# Design review: a nanobody against a Streptomyces acyl carrier protein

Target, acyl carrier protein from Streptomyces: MSTPAPKFQDRMLQLLAEQLDLDAEELRPEQTFRELGVDSLALVELVVAVENDLDLEFPAELDGVSRESTLGEACSALEALAVPGRTPAGPAGGEARVEG

Starting nanobody, numbered sequentially along the chain: QVQLVESGGGSVQAGGSLRLSCAASGNTDNVFAMGWFRQGPGKEREGVASINLLRGSTYYTDSVKGRFTISQDNAKNTIYLQMNSLKPEDTAMYFCAGARRALPGGLKEKHFDYWGRGTQVTVSS

The two are predicted to dock like this:
Amino acid sequence: MSTPAPKFQDRMLQLLAEQLDLDAEELRPEQTFRELGVDSLALVELVVAVENDLDLEFPAELDGVSRESTLGEACSALEALAVPGRTPAGPAGGEARVEG
Amino acid sequence: QVQLVESGGGSVQAGGSLRLSCAASGNTDNVFAMGWFRQGPGKEREGVASINLLRGSTYYTDSVKGRFTISQDNAKNTIYLQMNSLKPEDTAMYFCAGARRALPGGLKEKHFDYWGRGTQVTVSS
Repeated sequence: MSTPAPKFQDRMLQLLAEQLDLDAEELRPEQTFRELGVDSLALVELVVAVENDLDLEFPAELDGVSRESTLGEACSALEALAVPGRTPAGPAGGEARVEG
Repeated sequence: QVQLVESGGGSVQAGGSLRLSCAASGNTDNVFAMGWFRQGPGKEREGVASINLLRGSTYYTDSVKGRFTISQDNAKNTIYLQMNSLKPEDTAMYFCAGARRALPGGLKEKHFDYWGRGTQVTVSS
């Protein structure tokens, strides 16, 4: 069994705190998303923010992550589901020609 | 909107007891904490007690521990503050407050989103 790396958990909690307009020190891994007032849309927003900040990709279905999850449980689940998700630098539009 | 209505305030002799009630109405589904704040004459408003409505966890400021008890009746969207062994320094306007987020520590005014109009408690010597 693995626990989330400290850097992963710290960044996820930091992103969540920013989303909720809180200080990160006001969040605890034992809290649930429900008691923090995070609805399903806000939870998806967090997942997208984590993908972008950490350059990761998550599957469309996030088994083990819900409003009823604790922050620690969700962090462990997301870290276990994460795949390095690099997109190529820049679009192909850096080519010398533009075609209609 | 959430509306909070306090009741149960009044005057009492030192050593006496009062029970405050706060009923919440409106869009209460997303209220996850409630609590009591008080403001004495010429003083800043301070947290007194709060409760996480989902877990039942309670928080108290030190000066009321052992004398005051916060409780909830979820079926009525109501919290109570049982105030025993009242002292003249407990004299204040008591405000009910509600929060969209239940946070640890539970007594910081900035974390509460909804406020009642207050009920006066006066404790005479």

Every structure and binding outcome here is computed, not measured.

## Round 1: R101Y

The binder's Arg101, in CDR3, lies against target Leu20 and Leu36 and hydrogen-bonds to the Leu36 backbone. Tyrosine here is predicted to diminish binding sharply. No reliable complex emerges, perhaps because a rigid ring cannot both follow the leucines and reach the backbone.

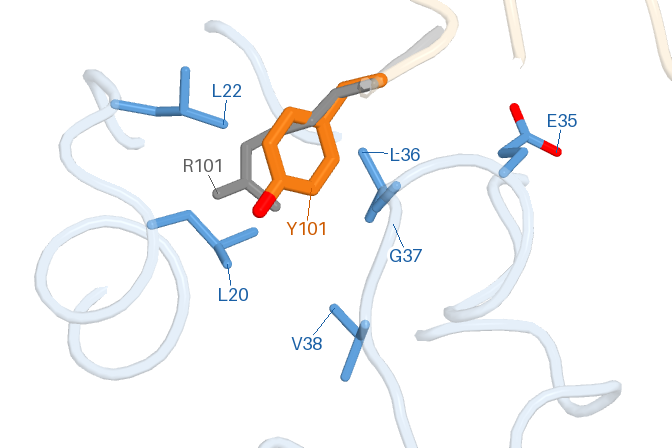
R101Y laid onto the parent's pose, with the old side chain gray, the new one orange and target residues, including Leu20 and Leu36, blue. Only one of the repeated predictions is pictured each time, with dashes for its possible hydrogen bonds; the description keeps to bonds found in a majority of the models.

## Round 2: L54D and G105D

In CDR2, Leu54 rests against target Arg34 and Glu35, while Gly105 in CDR3 has no lasting contact. The pair brings a predicted gain and becomes the parent. Asp54 forms a salt bridge with Arg34 and Asp105 finds no steady partner, so charge pairing is the likelier cause, though neither mutation is tested alone. Binder Arg55 loses its backbone bond to target Glu30, and binder His111 its packing against target Glu26.

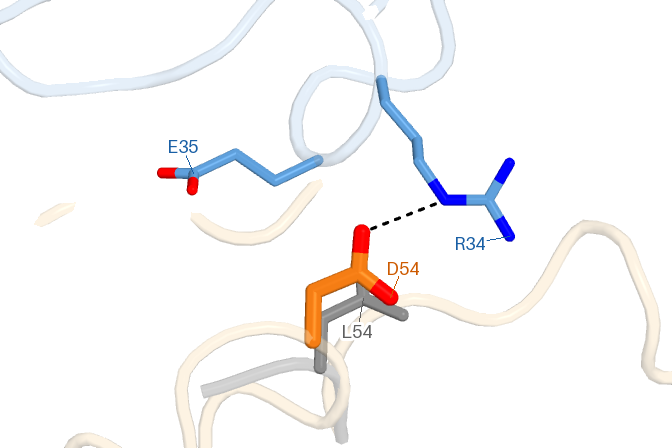
L54D beside target Arg34 and Glu35.

## Round 3: A102S

Ala102 in CDR3 uses its backbone to hydrogen-bond with target Gln31 and the backbone of Glu35. Serine is predicted to be highly damaging. The binder's placement becomes uncertain; such a close backbone approach may leave no room for a hydroxyl.

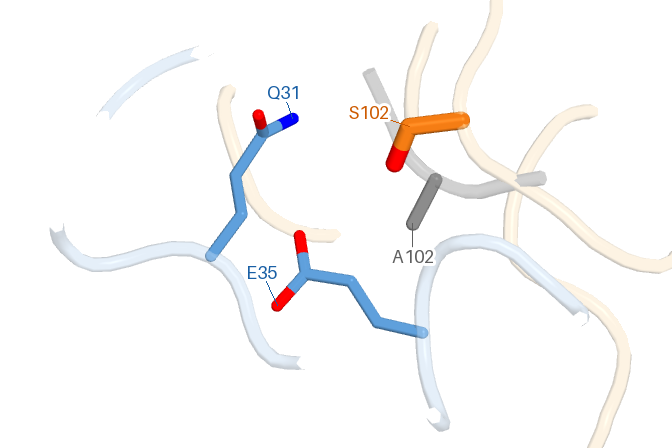
A102S beside target Gln31 and Glu35.

## Round 4: N52D and L103R

Asn52 in CDR2 hydrogen-bonds to target Glu35, and Leu103 in CDR3 touches target Leu22. The result is a large predicted loss, with no dependable pose. Aspartate may repel Glu35, arginine may spoil a hydrophobic contact, or both.

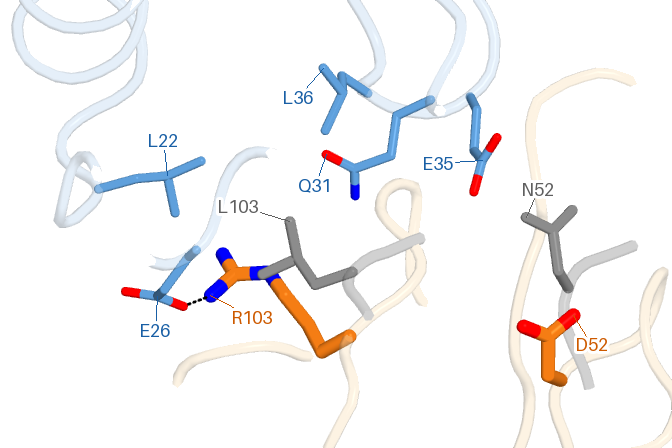
N52D and L103R with target Leu22, Glu26 and Glu35.

## Round 5: N52T and A102R

These mutations replace Asn52, bonded to target Glu35, and Ala102, whose backbone holds target Gln31 and Glu35. Together they are predicted to diminish binding greatly. The model settles on no clear arrangement. Crowding at position 102 would fit round 3, although threonine may contribute.

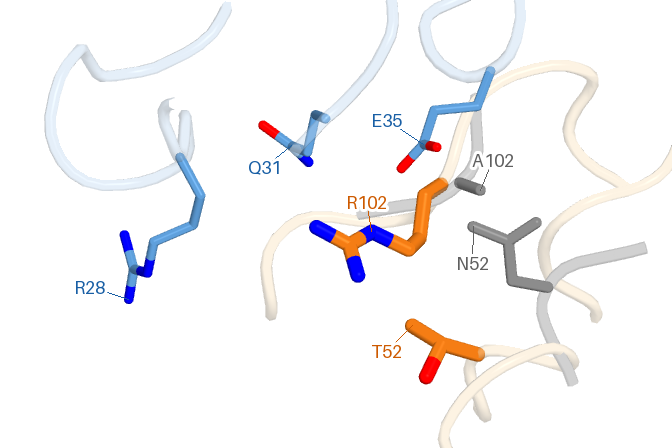
N52T and A102R with target Arg28, Gln31 and Glu35.

## Round 6: P104S

Pro104 in CDR3 sits against target Glu26, Arg28 and Gln31. Serine gives a predicted loss. Its contacts cannot be assigned reliably, but a small polar side chain probably covers this surface less well than a ring.

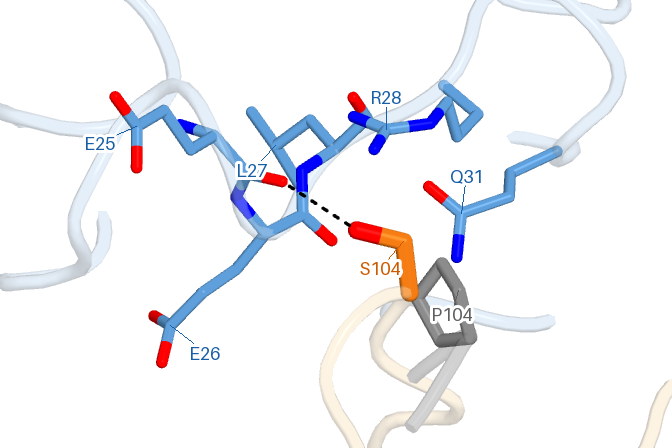
P104S near target Glu26, Arg28 and Gln31.

## Round 7: R55Y

Arg55 in CDR2 forms a salt bridge with target Glu35. Changing it to tyrosine is predicted to be damaging. Tyr55 hydrogen-bonds to target Thr32 and leans on Glu35, which apparently does not repay the lost charge pair.

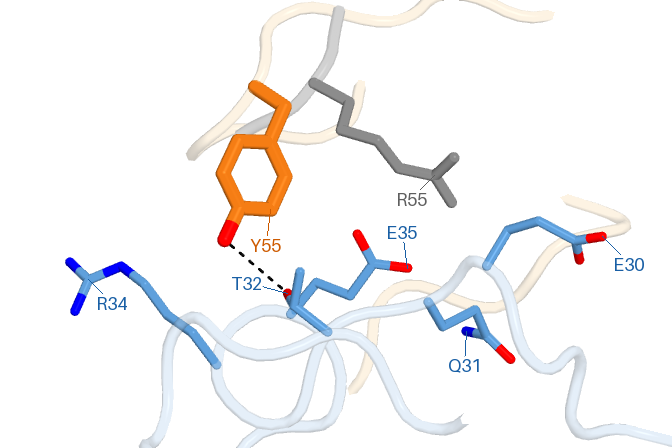
R55Y near target Thr32 and Glu35.

## Round 8: F32K and N52R

Phe32 in CDR1 covers target Arg34, Glu35 and Gly37, and binder Asn52 bonds to Glu35. A large predicted loss follows, and the docking is unresolved. Lysine may be repelled by Arg34, and arginine may be too bulky for position 52.

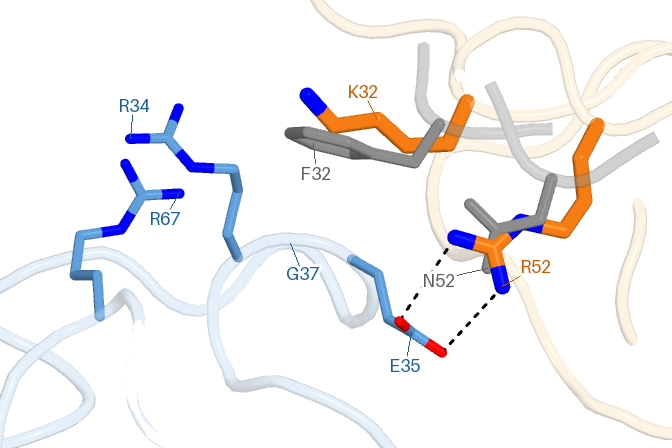
F32K and N52R with target Arg34, Glu35 and Gly37.

## Round 9: R55Y and R101W

Aromatic residues replace Arg55, paired with target Glu35, and Arg101, which meets target Leu20 and Leu36. The combination is predicted to be severely damaging. It yields no trustworthy pose. R55Y is already unfavorable alone, and tryptophan probably shares tyrosine's difficulty at position 101.

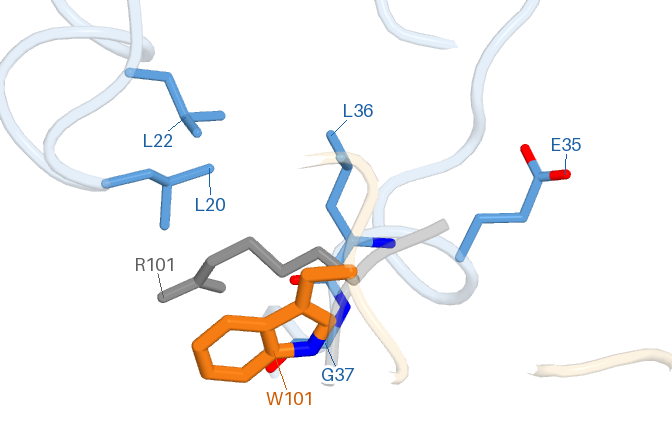
R101W near target Leu20 and Leu36.

## Round 10: F32M and H111P

Binder Phe32 contacts target Arg34, Glu35 and Gly37, while His111 in CDR3 hydrogen-bonds to target Glu26. These mutations are predicted to diminish binding. Met32 keeps Arg34 and Glu35 but misses Gly37, Pro111 has no stable contact, and binder Asp54 now lies near the like-charged Glu35. Any of these could contribute.

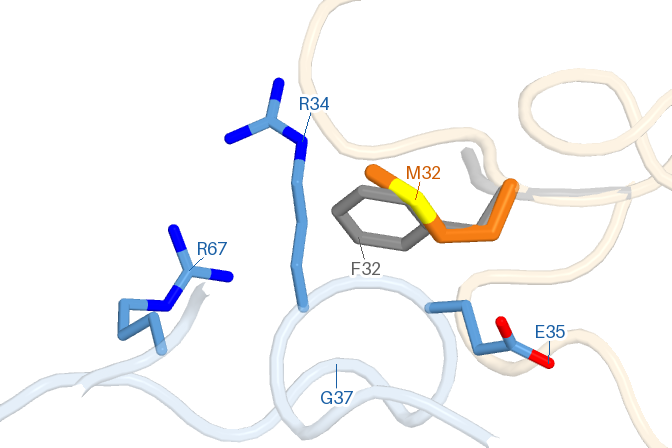
F32M near target Arg34, Glu35 and Gly37.

## Round 11: R100Y

Arg100 in CDR3 only grazes target Glu35, Leu36 and Gly37. With tyrosine comes a predicted loss and an uncertain pose. The contacts do not explain this; arginine may support the loop's shape or complement the target's negative charge.

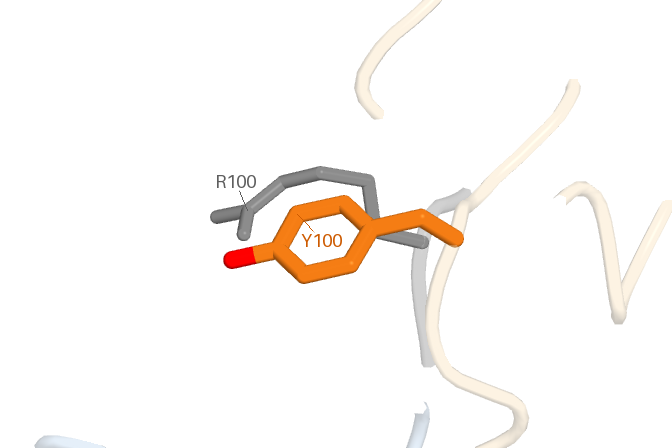
R100Y, with no target residue close enough to draw.

## Round 12: D54E and P104R

Binder Asp54 pairs with target Arg34, and binder Pro104 meets target Glu26, Arg28 and Gln31. The predicted loss is large. No convincing complex forms in the model. Arg104 might repel Arg28, or the longer glutamate might misplace the salt bridge.

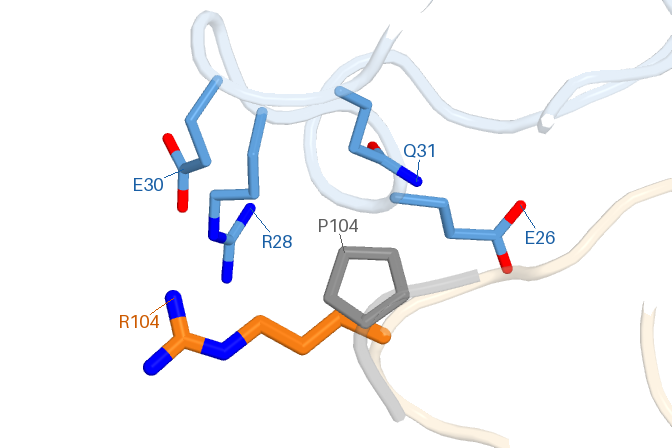
P104R near target Glu26, Arg28 and Gln31.

## Round 13: N52G

This mutation removes the Asn52 side chain, which hydrogen-bonds to target Glu35. It is predicted to be advantageous and is carried forward. Gly52 makes no persistent contact, so contacts alone do not explain the gain. Extra room or flexibility may help CDR2 settle around Glu35.

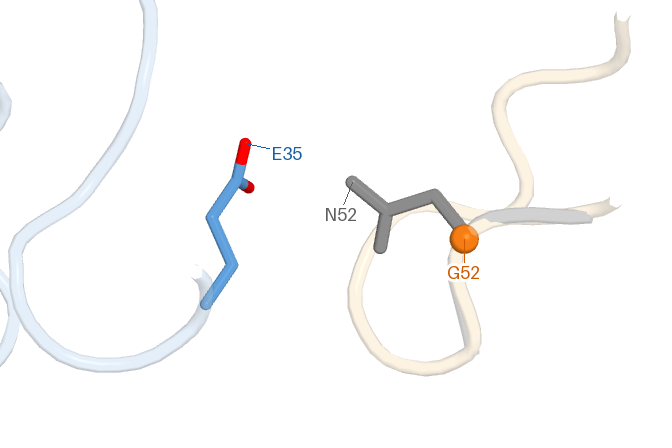
N52G beside target Glu35.

## Round 14: R101V

In the new parent, Arg101 still spans target Leu20 and Leu36 and bonds to the latter's backbone. Valine is predicted to be very damaging, leaving the pose undefined. Hydrophobicity alone seems insufficient, since valine lacks both the reach and a side-chain hydrogen-bond donor.

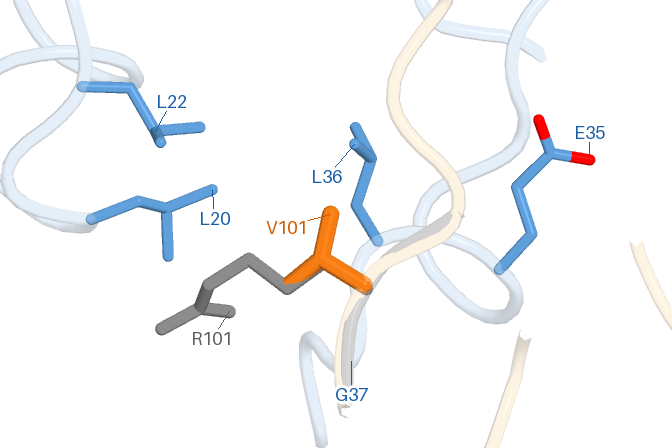
R101V laid onto the parent's pose, near target Leu20 and Leu36.

## Round 15: F32H and R101F

Binder Phe32 lies over target Arg34, Glu35 and Gly37, and binder Arg101 over target Leu20 and Leu36. Replacing both is predicted to diminish binding steeply. There is no reliable pose to inspect. Losing Arg101 could suffice, so histidine's effect remains unknown.

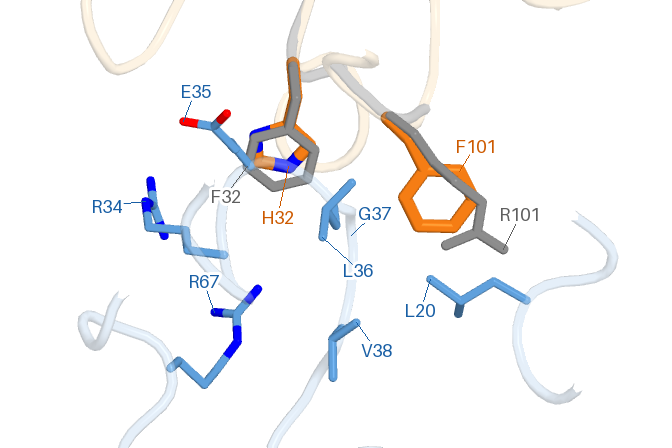
F32H and R101F laid onto the parent's pose, near target Leu20, Arg34 and Leu36.

## Round 16: S57D and P104Y

Ser57 in CDR2 has no consistent contact, while binder Pro104 touches target Glu26, Arg28 and Gln31. The pair is predicted to boost binding, and both mutations join the parent.

Tyr104 lies against Glu26 and Arg28 and adds a backbone-to-backbone hydrogen bond with Glu26. Binder Leu103 and His111 gain packing against Glu26, and binder Lys108 gains a salt bridge to target Asp23, while binder Phe32 loses target Gly37. Asp57 sits near the like-charged target Glu35, so a better-seated CDR3 is the more plausible cause, though neither mutation is isolated.

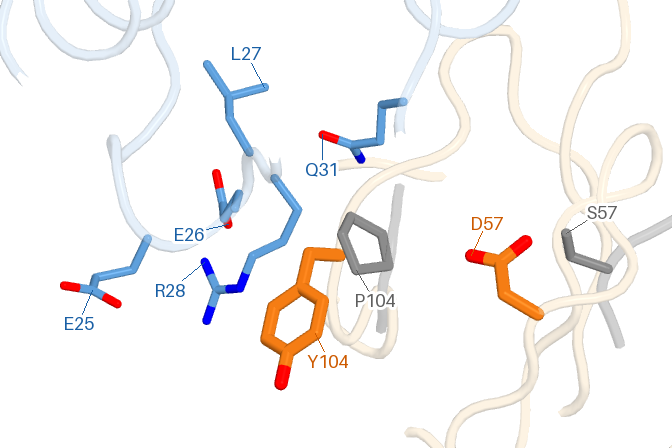
S57D and P104Y, with target Glu26, Arg28 and Gln31.

## Round 17: R55S and Y104P

Binder Arg55 now lies along target Glu30, Gln31 and Glu35, keeping its salt bridge, and binder Tyr104 engages target Glu26 and Arg28. The mutations produce a large predicted loss. Ser55 scarcely reaches Glu35, and Pro104 resumes its earlier contacts without the backbone bond.

Binder Leu103 loses Glu26 and Lys108 loses target Asp23, suggesting that those contacts depend on Tyr104. Binder Asp57 is no longer close to Glu35, but any relief appears too small to compensate.

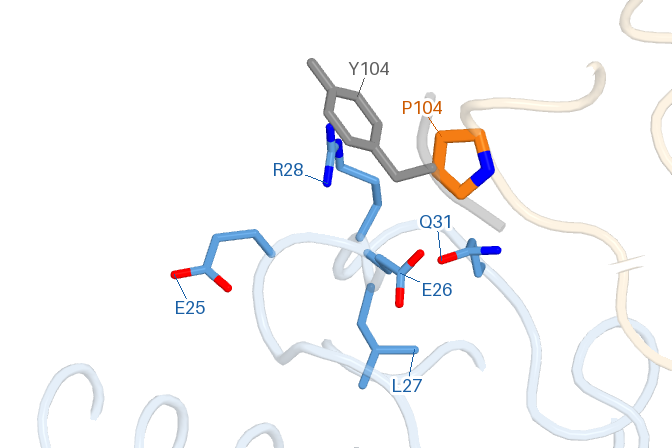
Y104P near target Glu26, Arg28 and Gln31.

## Round 18: R101S and Y104F

Within CDR3, Arg101 holds target Leu20 and Leu36, and Tyr104 meets target Glu26 and Arg28. This pair is predicted to be strongly damaging. The binder cannot be placed with confidence. Removing Arg101 is the likely cause, so the value of the tyrosine hydroxyl stays open.

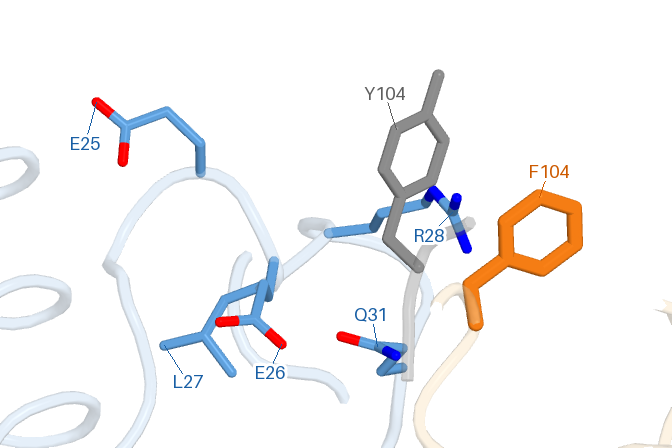
Y104F near target Glu26 and Arg28.

## What this target wants from a binder

The best design comes from round 16 and carries N52G, L54D, S57D, P104Y and G105D. It shows a large predicted gain over the start, with a confidently modeled interface.

Final nanobody: QVQLVESGGGSVQAGGSLRLSCAASGNTDNVFAMGWFRQGPGKEREGVASIGLDRGDTYYTDSVKGRFTISQDNAKNTIYLQMNSLKPEDTAMYFCAGARRALYDGLKEKHFDYWGRGTQVTVSS

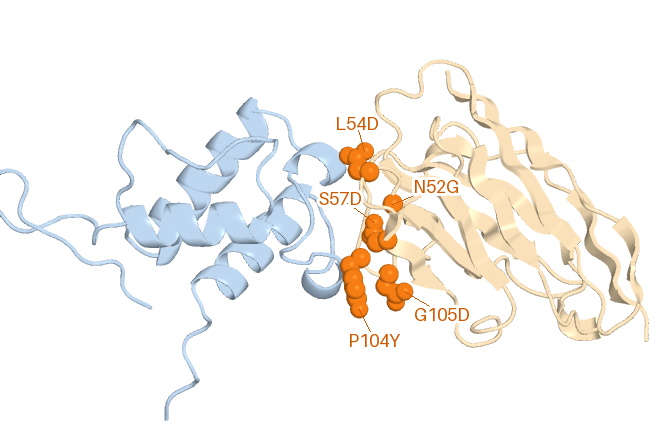
The final complex, with the target pale blue, the binder pale orange and side chains that differ from the start as orange spheres.

The predictions favor a CDR3 with arginine at 101, whose long side chain covers target Leu20 and Leu36 and can donate a hydrogen bond. Beside it they favor a small alanine at 102 for backbone pairing, leucine at 103 against target Leu22, and tyrosine at 104 against target Glu26 and Arg28. Binder Lys108 complements target Asp23 and Glu26, with binder His111 also bonding to Glu26.

Around the target's helical Arg34 and Glu35, the favored binder has phenylalanine at 32, glycine at 52, aspartate at 54 facing Arg34 and arginine at 55 facing Glu35. Binder Asp57 and Asp105 arrive alongside other mutations and have no demonstrated benefit of their own. Both Asp54 and Asp57 lie near Glu35, a possible source of repulsion.

The predictions argue against replacing Arg101, enlarging Ala102, putting serine at 104, or exchanging Arg55 or Arg100 for tyrosine.